# A nanobody against a CHC2-type zinc finger protein

Look first at a phenylalanine, set in a short loop with a cysteine on either side. It marks our site on a CHC2-type zinc finger domain-containing protein from Streptosporangium minutum, and our binder is a nanobody. Every structure and every change in binding here comes from computation, and none has been measured.

The target sequence: MLRRRPHDRTRPAQERLTHEGITVINTFSDREIFLIQRASPIDGIVSDYVPLHRTDDGHLAGPCPFQPKDSTHEIKVLPQRGLWICFGCVDGGDVIGFIRKRHNLTYVQAAERLLRELDDVR

The starting nanobody: QVKLEESGGGSVQAGGSLRLSCAASGHISSNSVMGWFRQVPGKEREGVARILLGGGNTWYADSVRDRFTISQDNAKNTVYLQMNSLKLEDTAIYYCTLSDLGGGSYFRDYAVWGQGTQVTVSS

Here is the predicted structure of the unmutated complex.
Amino acid sequence: MLRRRPHDRTRPAQERLTHEGITVINTFSDREIFLIQRASPIDGIVSDYVPLHRTDDGHLAGPCPFQPKDSTHEIKVLPQRGLWICFGCVDGGDVIGFIRKRHNLTYVQAAERLLRELDDVR
Amino acid sequence: QVKLEESGGGSVQAGGSLRLSCAASGHISSNSVMGWFRQVPGKEREGVARILLGGGNTWYADSVRDRFTISQDNAKNTVYLQMNSLKLEDTAIYYCTLSDLGGGSYFRDYAVWGQGTQVTVSS
């Protein structure tokens, strides 16, 4: 059984879940986060949730995936900056932030989800 | 600590113009969004106009599109809202906001809010 040290930032943590409690030992290094972000382009990820169309400024736009279907809110995606913005919600962030908000996850949980999705493509 | 300093509100006849200003002080990332919400007493706040700092991308509520223009000062963390062809329904308290999208990898879902500036349009 392998235990992770609190300051070990070079290895992904492995979650241990039990009936009595949740012990989450999960630390991604800065390099691992960068690689997840680079392998998870914001336009590709958002397009899995809502249709996107190209806008005149070279960006993408579509219906906001955080609002009810009849909302007039729109999400804009800026692939070159790695950002999404919903001006109606006054929200935005990068790809990890998108997954956090879409699924109500912690930062670490969103990063783990993105990593698993990369593995599942194979 | 980011602080917002609003100015430019007041009273104007319908069809007239006003220009609101909002200056942000403190550390402002290049991935910040600034803009205005407005609130009529008894109603929810609604977004009016927003701009991505550094990028220049803008958004407008349908009710103000083509009448209002949001812009930024290149040298300062200041945005302006030019309000033309004002209507009675534009009467509200206008709040400047700033949201830092955080060029990092985590969600930032709060906004800094100004104290609000009254805009009153009369016939």
């Amino acid at each position: 059984m392998l235990r992770r040290r609190p300051h070990d930032r070079t290895r992904p943590a492995q979650e241990r879940l039990t009936h009595e409690g949740i012990t989450v030992i999960n630390t991604f290094s800065d390099r691992e986060i960068f690689l997840i972000q680079r392998a998870s382009p914001i336009d590709g990820i958002v397009s899995d949730y809502v249709p996107l169309h190209r806008t005149d400024d070279g960006h993408l736009a579509g219906p906001c995936p955080f609002q009810p279907k009849d909302s007039t809110h729109e999400i804009k995606v800026l692939p070159q900056r790695g950002l999404w913005i919903c001006f109606g919600c006054v929200d935005g962030g990068d790809v990890i932030g998108f997954i956090r908000k879409r699924h109500n996850l912690t930062y670490v949980q969103a990063a783990e989800r993105l990593l698993r999705e990369l593995d599942d493509v194979r | 600590q980011v602080k917002l300093e609003e100015s430019g509100g007041g009273s104007v006849q319908a069809g007239g113009s006003l220009r609101l200003s909002c200056a942000a002080s403190g550390h402002i990332s290049s991935n910040s969004v600034m803009g205005w919400f407005r609130q009529v007493p008894g109603k929810e706040r609604e977004g009016v106009a927003r701009i991505l700092l550094g990028g220049g991308n803008t958004w407008y509520a349908d009710s103000v599109r083509d009448r209002f223009t949001i812009s930024q000062d290149n040298a300062k963390n200041t945005v302006y809202l030019q309000m033309n062809s004002l209507k009675l329904e534009d009467t509200a308290i206008y709040y400047c906001t700033l949201s830092d999208l955080g060029g990092g990898s985590y969600f930032r879902d709060y906004a800094v809010w100004g104290q609000g500036t009254q805009v009153t349009v009369s016939s």

Numbering runs sequentially along each chain, with no antibody scheme, and replacements are always in the binder. That phenylalanine is target F87, and at the outset binder R50 and W59 rest against it.

## G55A and G102E

We begin with binder glycines: G55 in CDR2 grazes target R81, and G102 in CDR3 has no lasting contact. Predicted binding weakens relative to the starting design, which remains the running best. The mutant has no reliable pose, so contacts cannot tell us why.

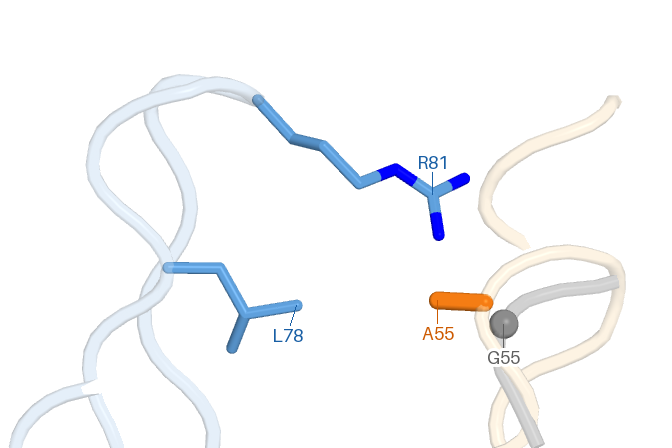
G55A near target L78 and R81, with the old side chain gray, the new one orange and target residues blue. The close-ups each come from a single predicted structure, whose polar contacts are dashed; the description keeps to bonds found in a majority of the models.

## G55S and Y106K

G55 now becomes serine, while CDR3's Y106, which brushes target R100 and Y107, becomes lysine. Binding is expected to fall sharply, and we keep the starting design. Again the pose is uncertain. Lysine near R100 might be repelled, or the CDR2 turn may need glycine's flexibility.

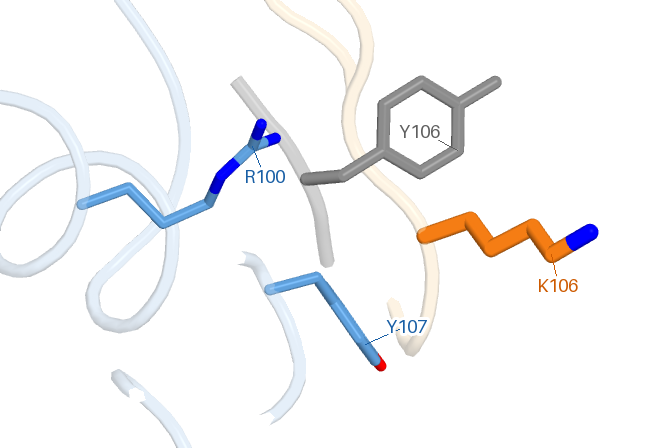
Y106K laid onto the earlier design's pose, beside target R100 and Y107.

## N57I and G104A

N57 in CDR2 hydrogen-bonds to target H59, and G104 in CDR3 skims target D94. The pair yields a tighter predicted binder and becomes the running best. I57 packs against target H59, L78 and F87, while A104 makes only glancing contacts. This largely nonpolar patch probably suits a branched hydrocarbon better than an amide, though alanine may contribute.

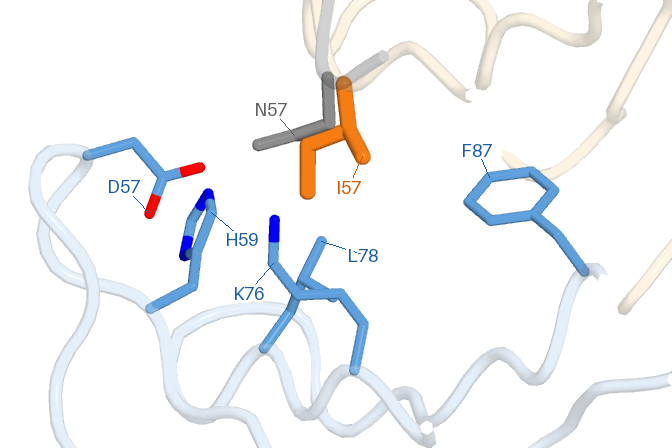
N57I among target H59, L78 and F87.

## R50G and L52R

Both positions are in CDR2, where R50 lies against target F87 and L52 against target R81 and I85. Binding is presumably much reduced, and we drop both replacements. No dependable pose emerges, but glycine plausibly uncovers F87, and the new arginine would bring positive charge toward R81.

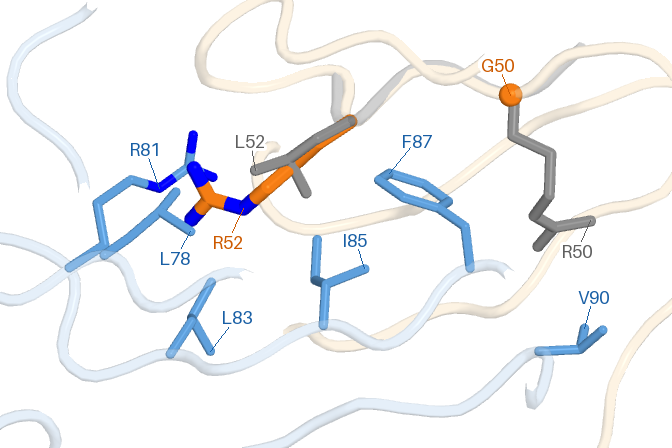
L52R and R50G laid onto the earlier design's pose, near target R81, I85 and F87.

## S99T and G102E

Neither S99 nor G102, both in CDR3, holds a steady contact. The computed effect is favorable, giving a new running best. T99 just reaches target V90, and E102 still has no regular partner. The pose shifts, however: binder L101 gains target L83, and binder S105 hydrogen-bonds to target D94. The benefit seems indirect, perhaps through loop shape. Since glutamate is acceptable here, G55A looks the likelier culprit in our first mutant.

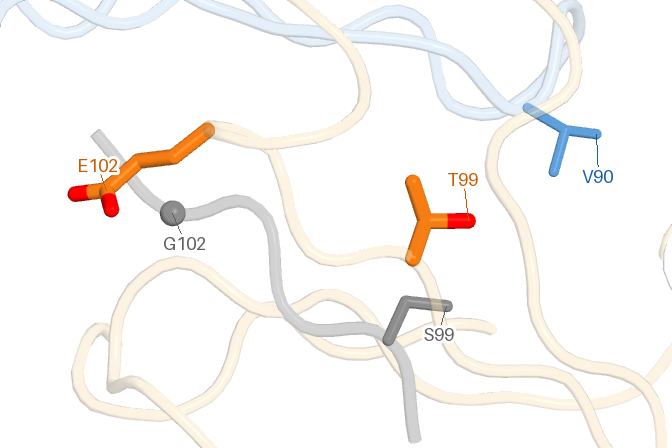
S99T and G102E, with target V90.

## G103L and R108G

In CDR3, G103 has no stable contact, while R108 hydrogen-bonds to target N104 but sits close to the like charge of target R100. The prediction is far better binding, and we carry both replacements forward. L103 packs on target H19, and G108 only grazes the surface. As the pose shifts, framework F37 gains target G88 and C89, and binder R50 bonds to the C89 backbone. Added packing and relief from repulsion could both matter.

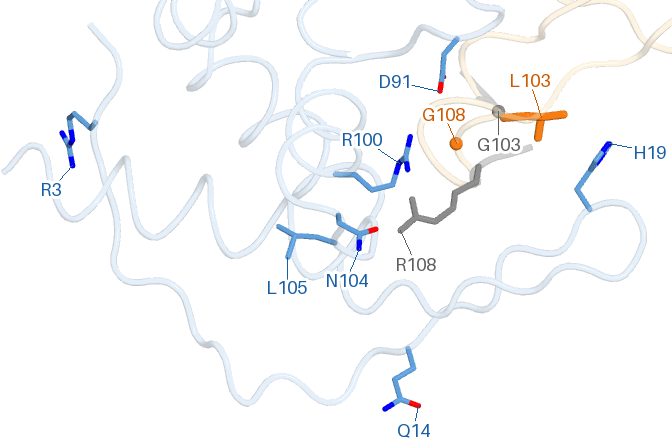
R108G and G103L, with target H19, D91, R100 and N104.

## G55Y and F107M

G55 still skirts target R81, and CDR3's F107 now nestles against target H19, I22 and V24. Predicted binding weakens, so the running best stands. Y55 packs and hydrogen-bonds with R81, and binder H27 reaches H19, but M107 keeps only I22. The lost ring packing may outweigh those gains, or position 55 may simply prefer glycine.

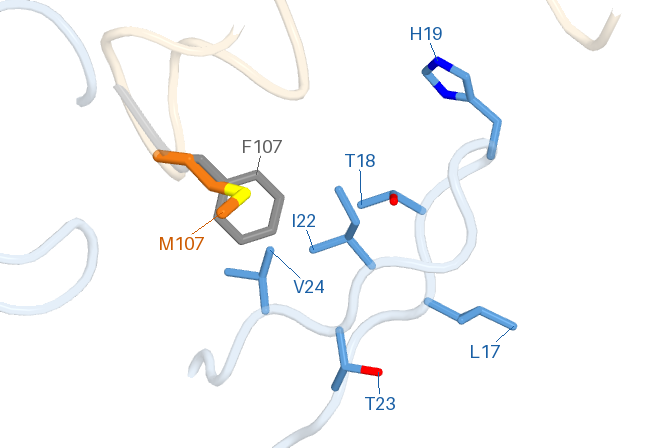
F107M beside target H19, I22 and V24.

## T97Y and T99M

At the base of CDR3, T97 brushes target V90, and T99 now hydrogen-bonds to its backbone. Binding is expected to stay about level, and neither replacement is kept. Both larger side chains pack on V90, with M99 also reaching target D91. Meanwhile binder V33 loses target I85 and F87, and F37 loses G88, so the bulk apparently trades one contact for another.

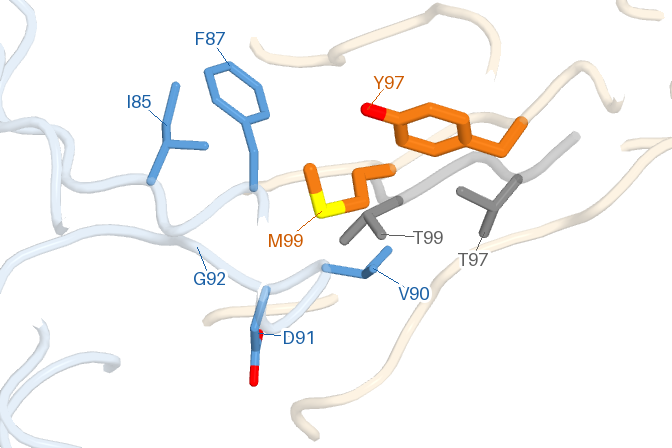
T99M and T97Y near target F87, V90 and D91.

## T99V and S105A

Here we remove CDR3 hydroxyls: that of T99, bonded to the target V90 backbone, and that of S105, bonded to target D94. This yields a looser predicted binder, which we set aside. V99 packs on V90, and A105 on target G93, retaining its backbone bond to target R100. Packing seems a poor substitute for the lost hydrogen bonds, especially at D94, since methionine at 99 was tolerated.

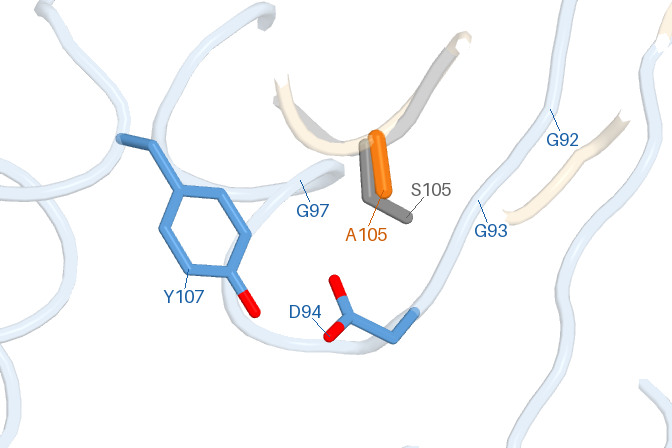
S105A near target G93 and D94.

## I57N and L103E

I57 covers target H59, L78 and F87, and L103 leans on target H19. Binding is presumably greatly reduced, and the running best holds. N57 recovers its bond to H59, but E103 leaves H19 and merely brushes target P6. The pose moves, and binder V33 and F37 lose packing. Giving up both hydrophobic anchors is the likely cost.

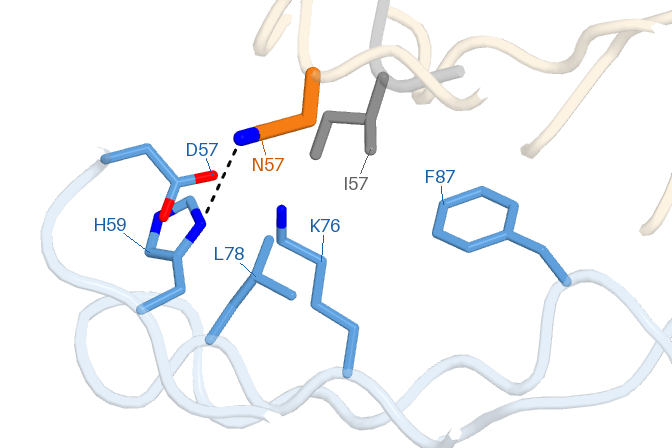
I57N among target H59, L78 and F87.

## L53V and Y106W

L53 in CDR2 scarcely meets target R81, while Y106 now packs on target L17 and Y107. The computed effect is roughly neutral, so we keep neither. V53 has no steady contact, and W106 extends to target V24 and N26. That wider reach may be offset by the loss of the T99 bond to V90 and an S105 bond to D94.

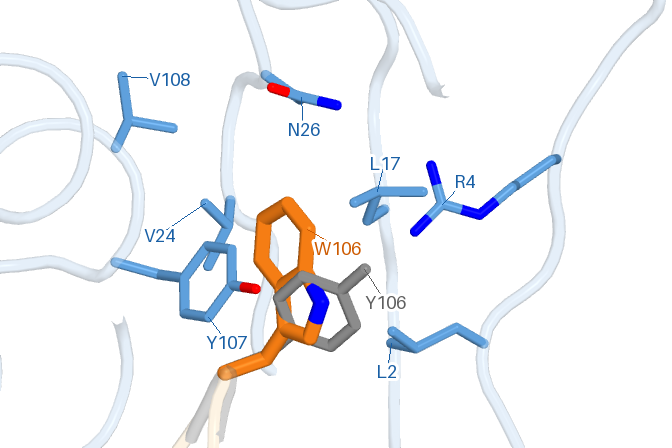
Y106W among target L17, V24, N26 and Y107.

## Y106L and F107Y

Now take the neighboring rings together: Y106 on target L17 and Y107, and F107 on target H19, I22 and V24. The calculation suggests essentially unchanged binding, and the running best stays. L106 keeps only target Y107, and the binder's new tyrosine just grazes target R100. The contacts do not explain why so much packing can go at so little cost.

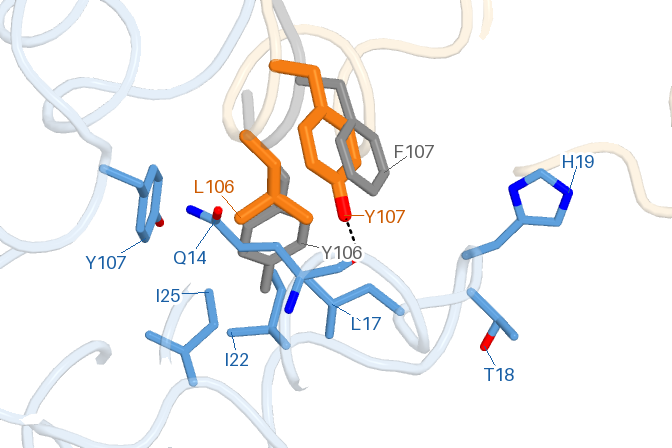
F107Y and Y106L near target L17, H19, I22 and Y107.

## L103D and A111S

L103 rests on target H19, and A111, late in CDR3, on target V90. Predicted binding weakens, and we discard the mutant. D103 finds no lasting partner, S111 hardly reaches V90, and neighboring contacts slip, including the T99 backbone bond. Both spots probably favor nonpolar side chains.

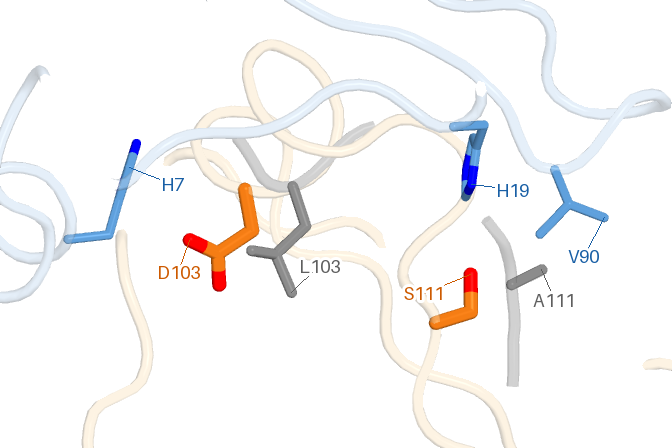
L103D and A111S, with target H19 and V90.

## N31H and Y106G

N31 in CDR1 hydrogen-bonds to target R81 and packs on L83, and Y106 lies against target L17 and Y107. Binding is expected to drop steeply, leaving the running best in place. H31 preserves the asparagine's contacts, whereas G106 barely meets the target, and binder V33 and F37 lose packing. That points toward the missing side chain at 106, without isolating it.

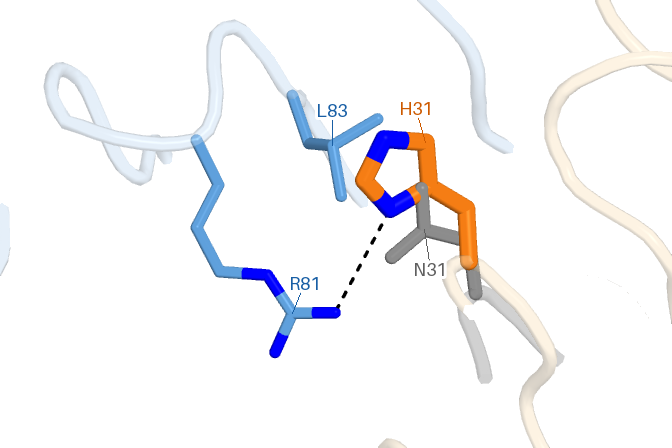
N31H beside target R81 and L83.

## L101R and L103N

These CDR3 leucines cover different patches, L101 on target L83, I85 and G92, and L103 on target H19. The pair yields a far looser predicted binder and is not retained. Neither new residue holds a contact, and the nanobody adopts a different pose. Charged and polar groups likely cannot replace leucine on these surfaces.

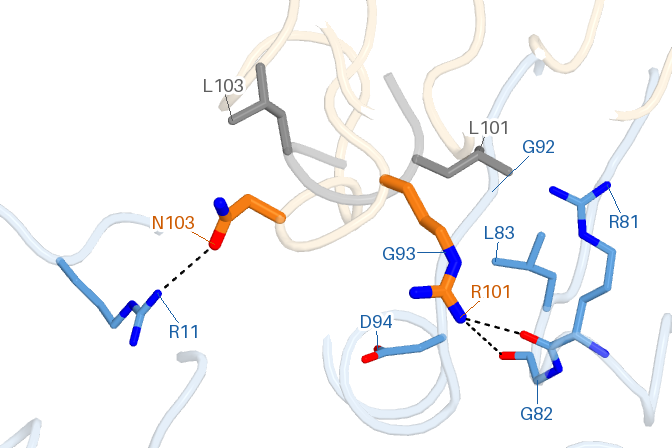
L101R and L103N, with target L83, G92 and D94.

## S105R and Y106R

S105 bonds to both the side chain and backbone of target D94, beside Y106 on target L17 and Y107. Binding is presumably much reduced, so we pass over both arginines. R105 forms a salt bridge with D94 and a hydrogen bond to target Y107, but R106 loses L17, and binder F37 and R50 let go of target C89. An attractive ion pair apparently cannot compensate for disturbed packing.

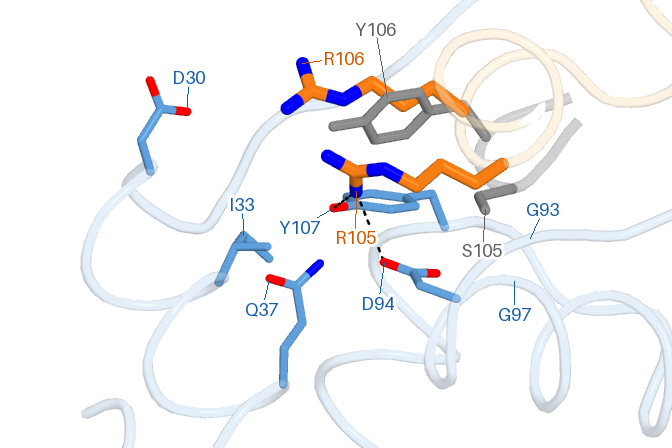
S105R and Y106R near target D94 and Y107.

## N31Y and Y106L

Once more we replace N31, on target R81 and L83, and Y106, on target L17 and Y107. The computed effect is unfavorable, and the running best remains. Y31 keeps L83 but loses the R81 bond, L106 loses L17, and contacts with target F87 and C89 loosen. Since Y106L was tolerated with another partner, suspicion falls on N31Y.

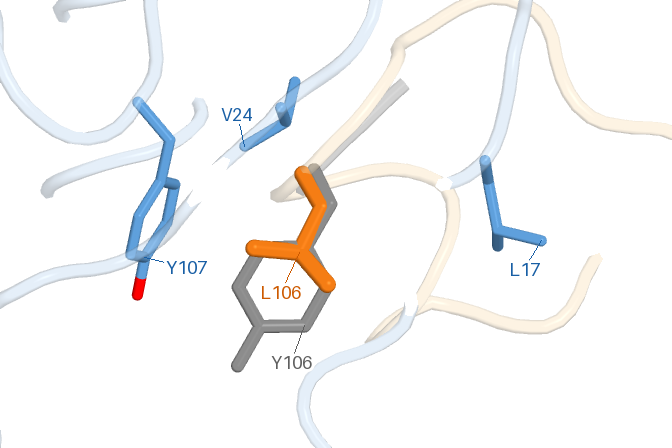
Y106L near target L17, V24 and Y107.

## I57L and D109N

I57 sits on target H59, L78 and F87. CDR3's D109 forms a salt bridge with target K101 and a backbone bond to target D91, whose charge it shares. The prediction is about the same binding, and we adopt neither replacement. L57 keeps its patch and adds target K76, while N109 loses its bonds and the hold on target C89 slips. Added packing and reduced repulsion may balance those losses.

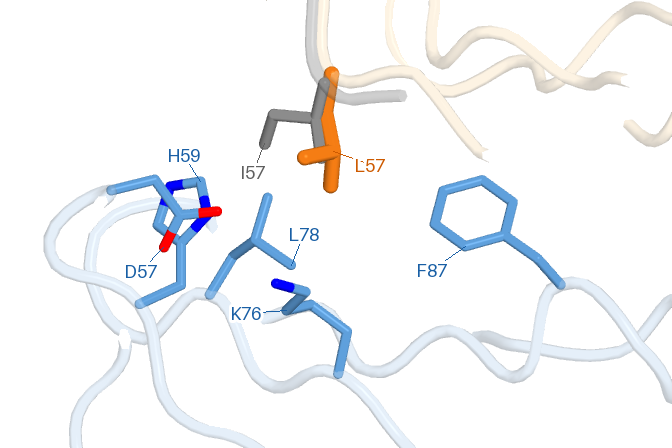
I57L among target H59, K76, L78 and F87.

## What this target wants

The best design overall is the one reached with G103L and R108G, which also carries N57I, G104A, S99T and G102E. It is predicted to bind far better than the start, with a confidently modelled interface.

Its sequence: QVKLEESGGGSVQAGGSLRLSCAASGHISSNSVMGWFRQVPGKEREGVARILLGGGITWYADSVRDRFTISQDNAKNTVYLQMNSLKLEDTAIYYCTLTDLELASYFGDYAVWGQGTQVTVSS

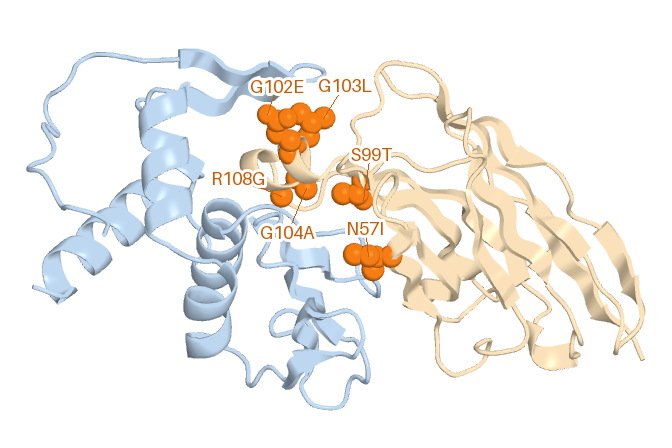
The final complex, with the target pale blue, the binder pale orange and side chains that differ from the start as orange spheres.

The predictions favor broad nonpolar cover from target L83 through V90, supplied by binder V33, F37, L52, W59, L101 and A111, with R50 lying on F87 and bonding to the loop's backbone. They favor isoleucine or leucine at binder position 57, leucine at 103 against target H19, and a sizable hydrophobic side chain at 106. Around that packing, they favor compact hydrogen-bonding residues: binder N31 for target R81, and S105 for target D94.

They disfavor polar or charged replacements of the binder's leucines at 52, 101 and 103, glycine or positive charge at 106, positive charge at 108 near target R100, and replacing G55. Because every mutant carries paired replacements, these single-position preferences remain inferences. Above all, the predictions caution against winning a new contact at the expense of the packing around F87 and its loop.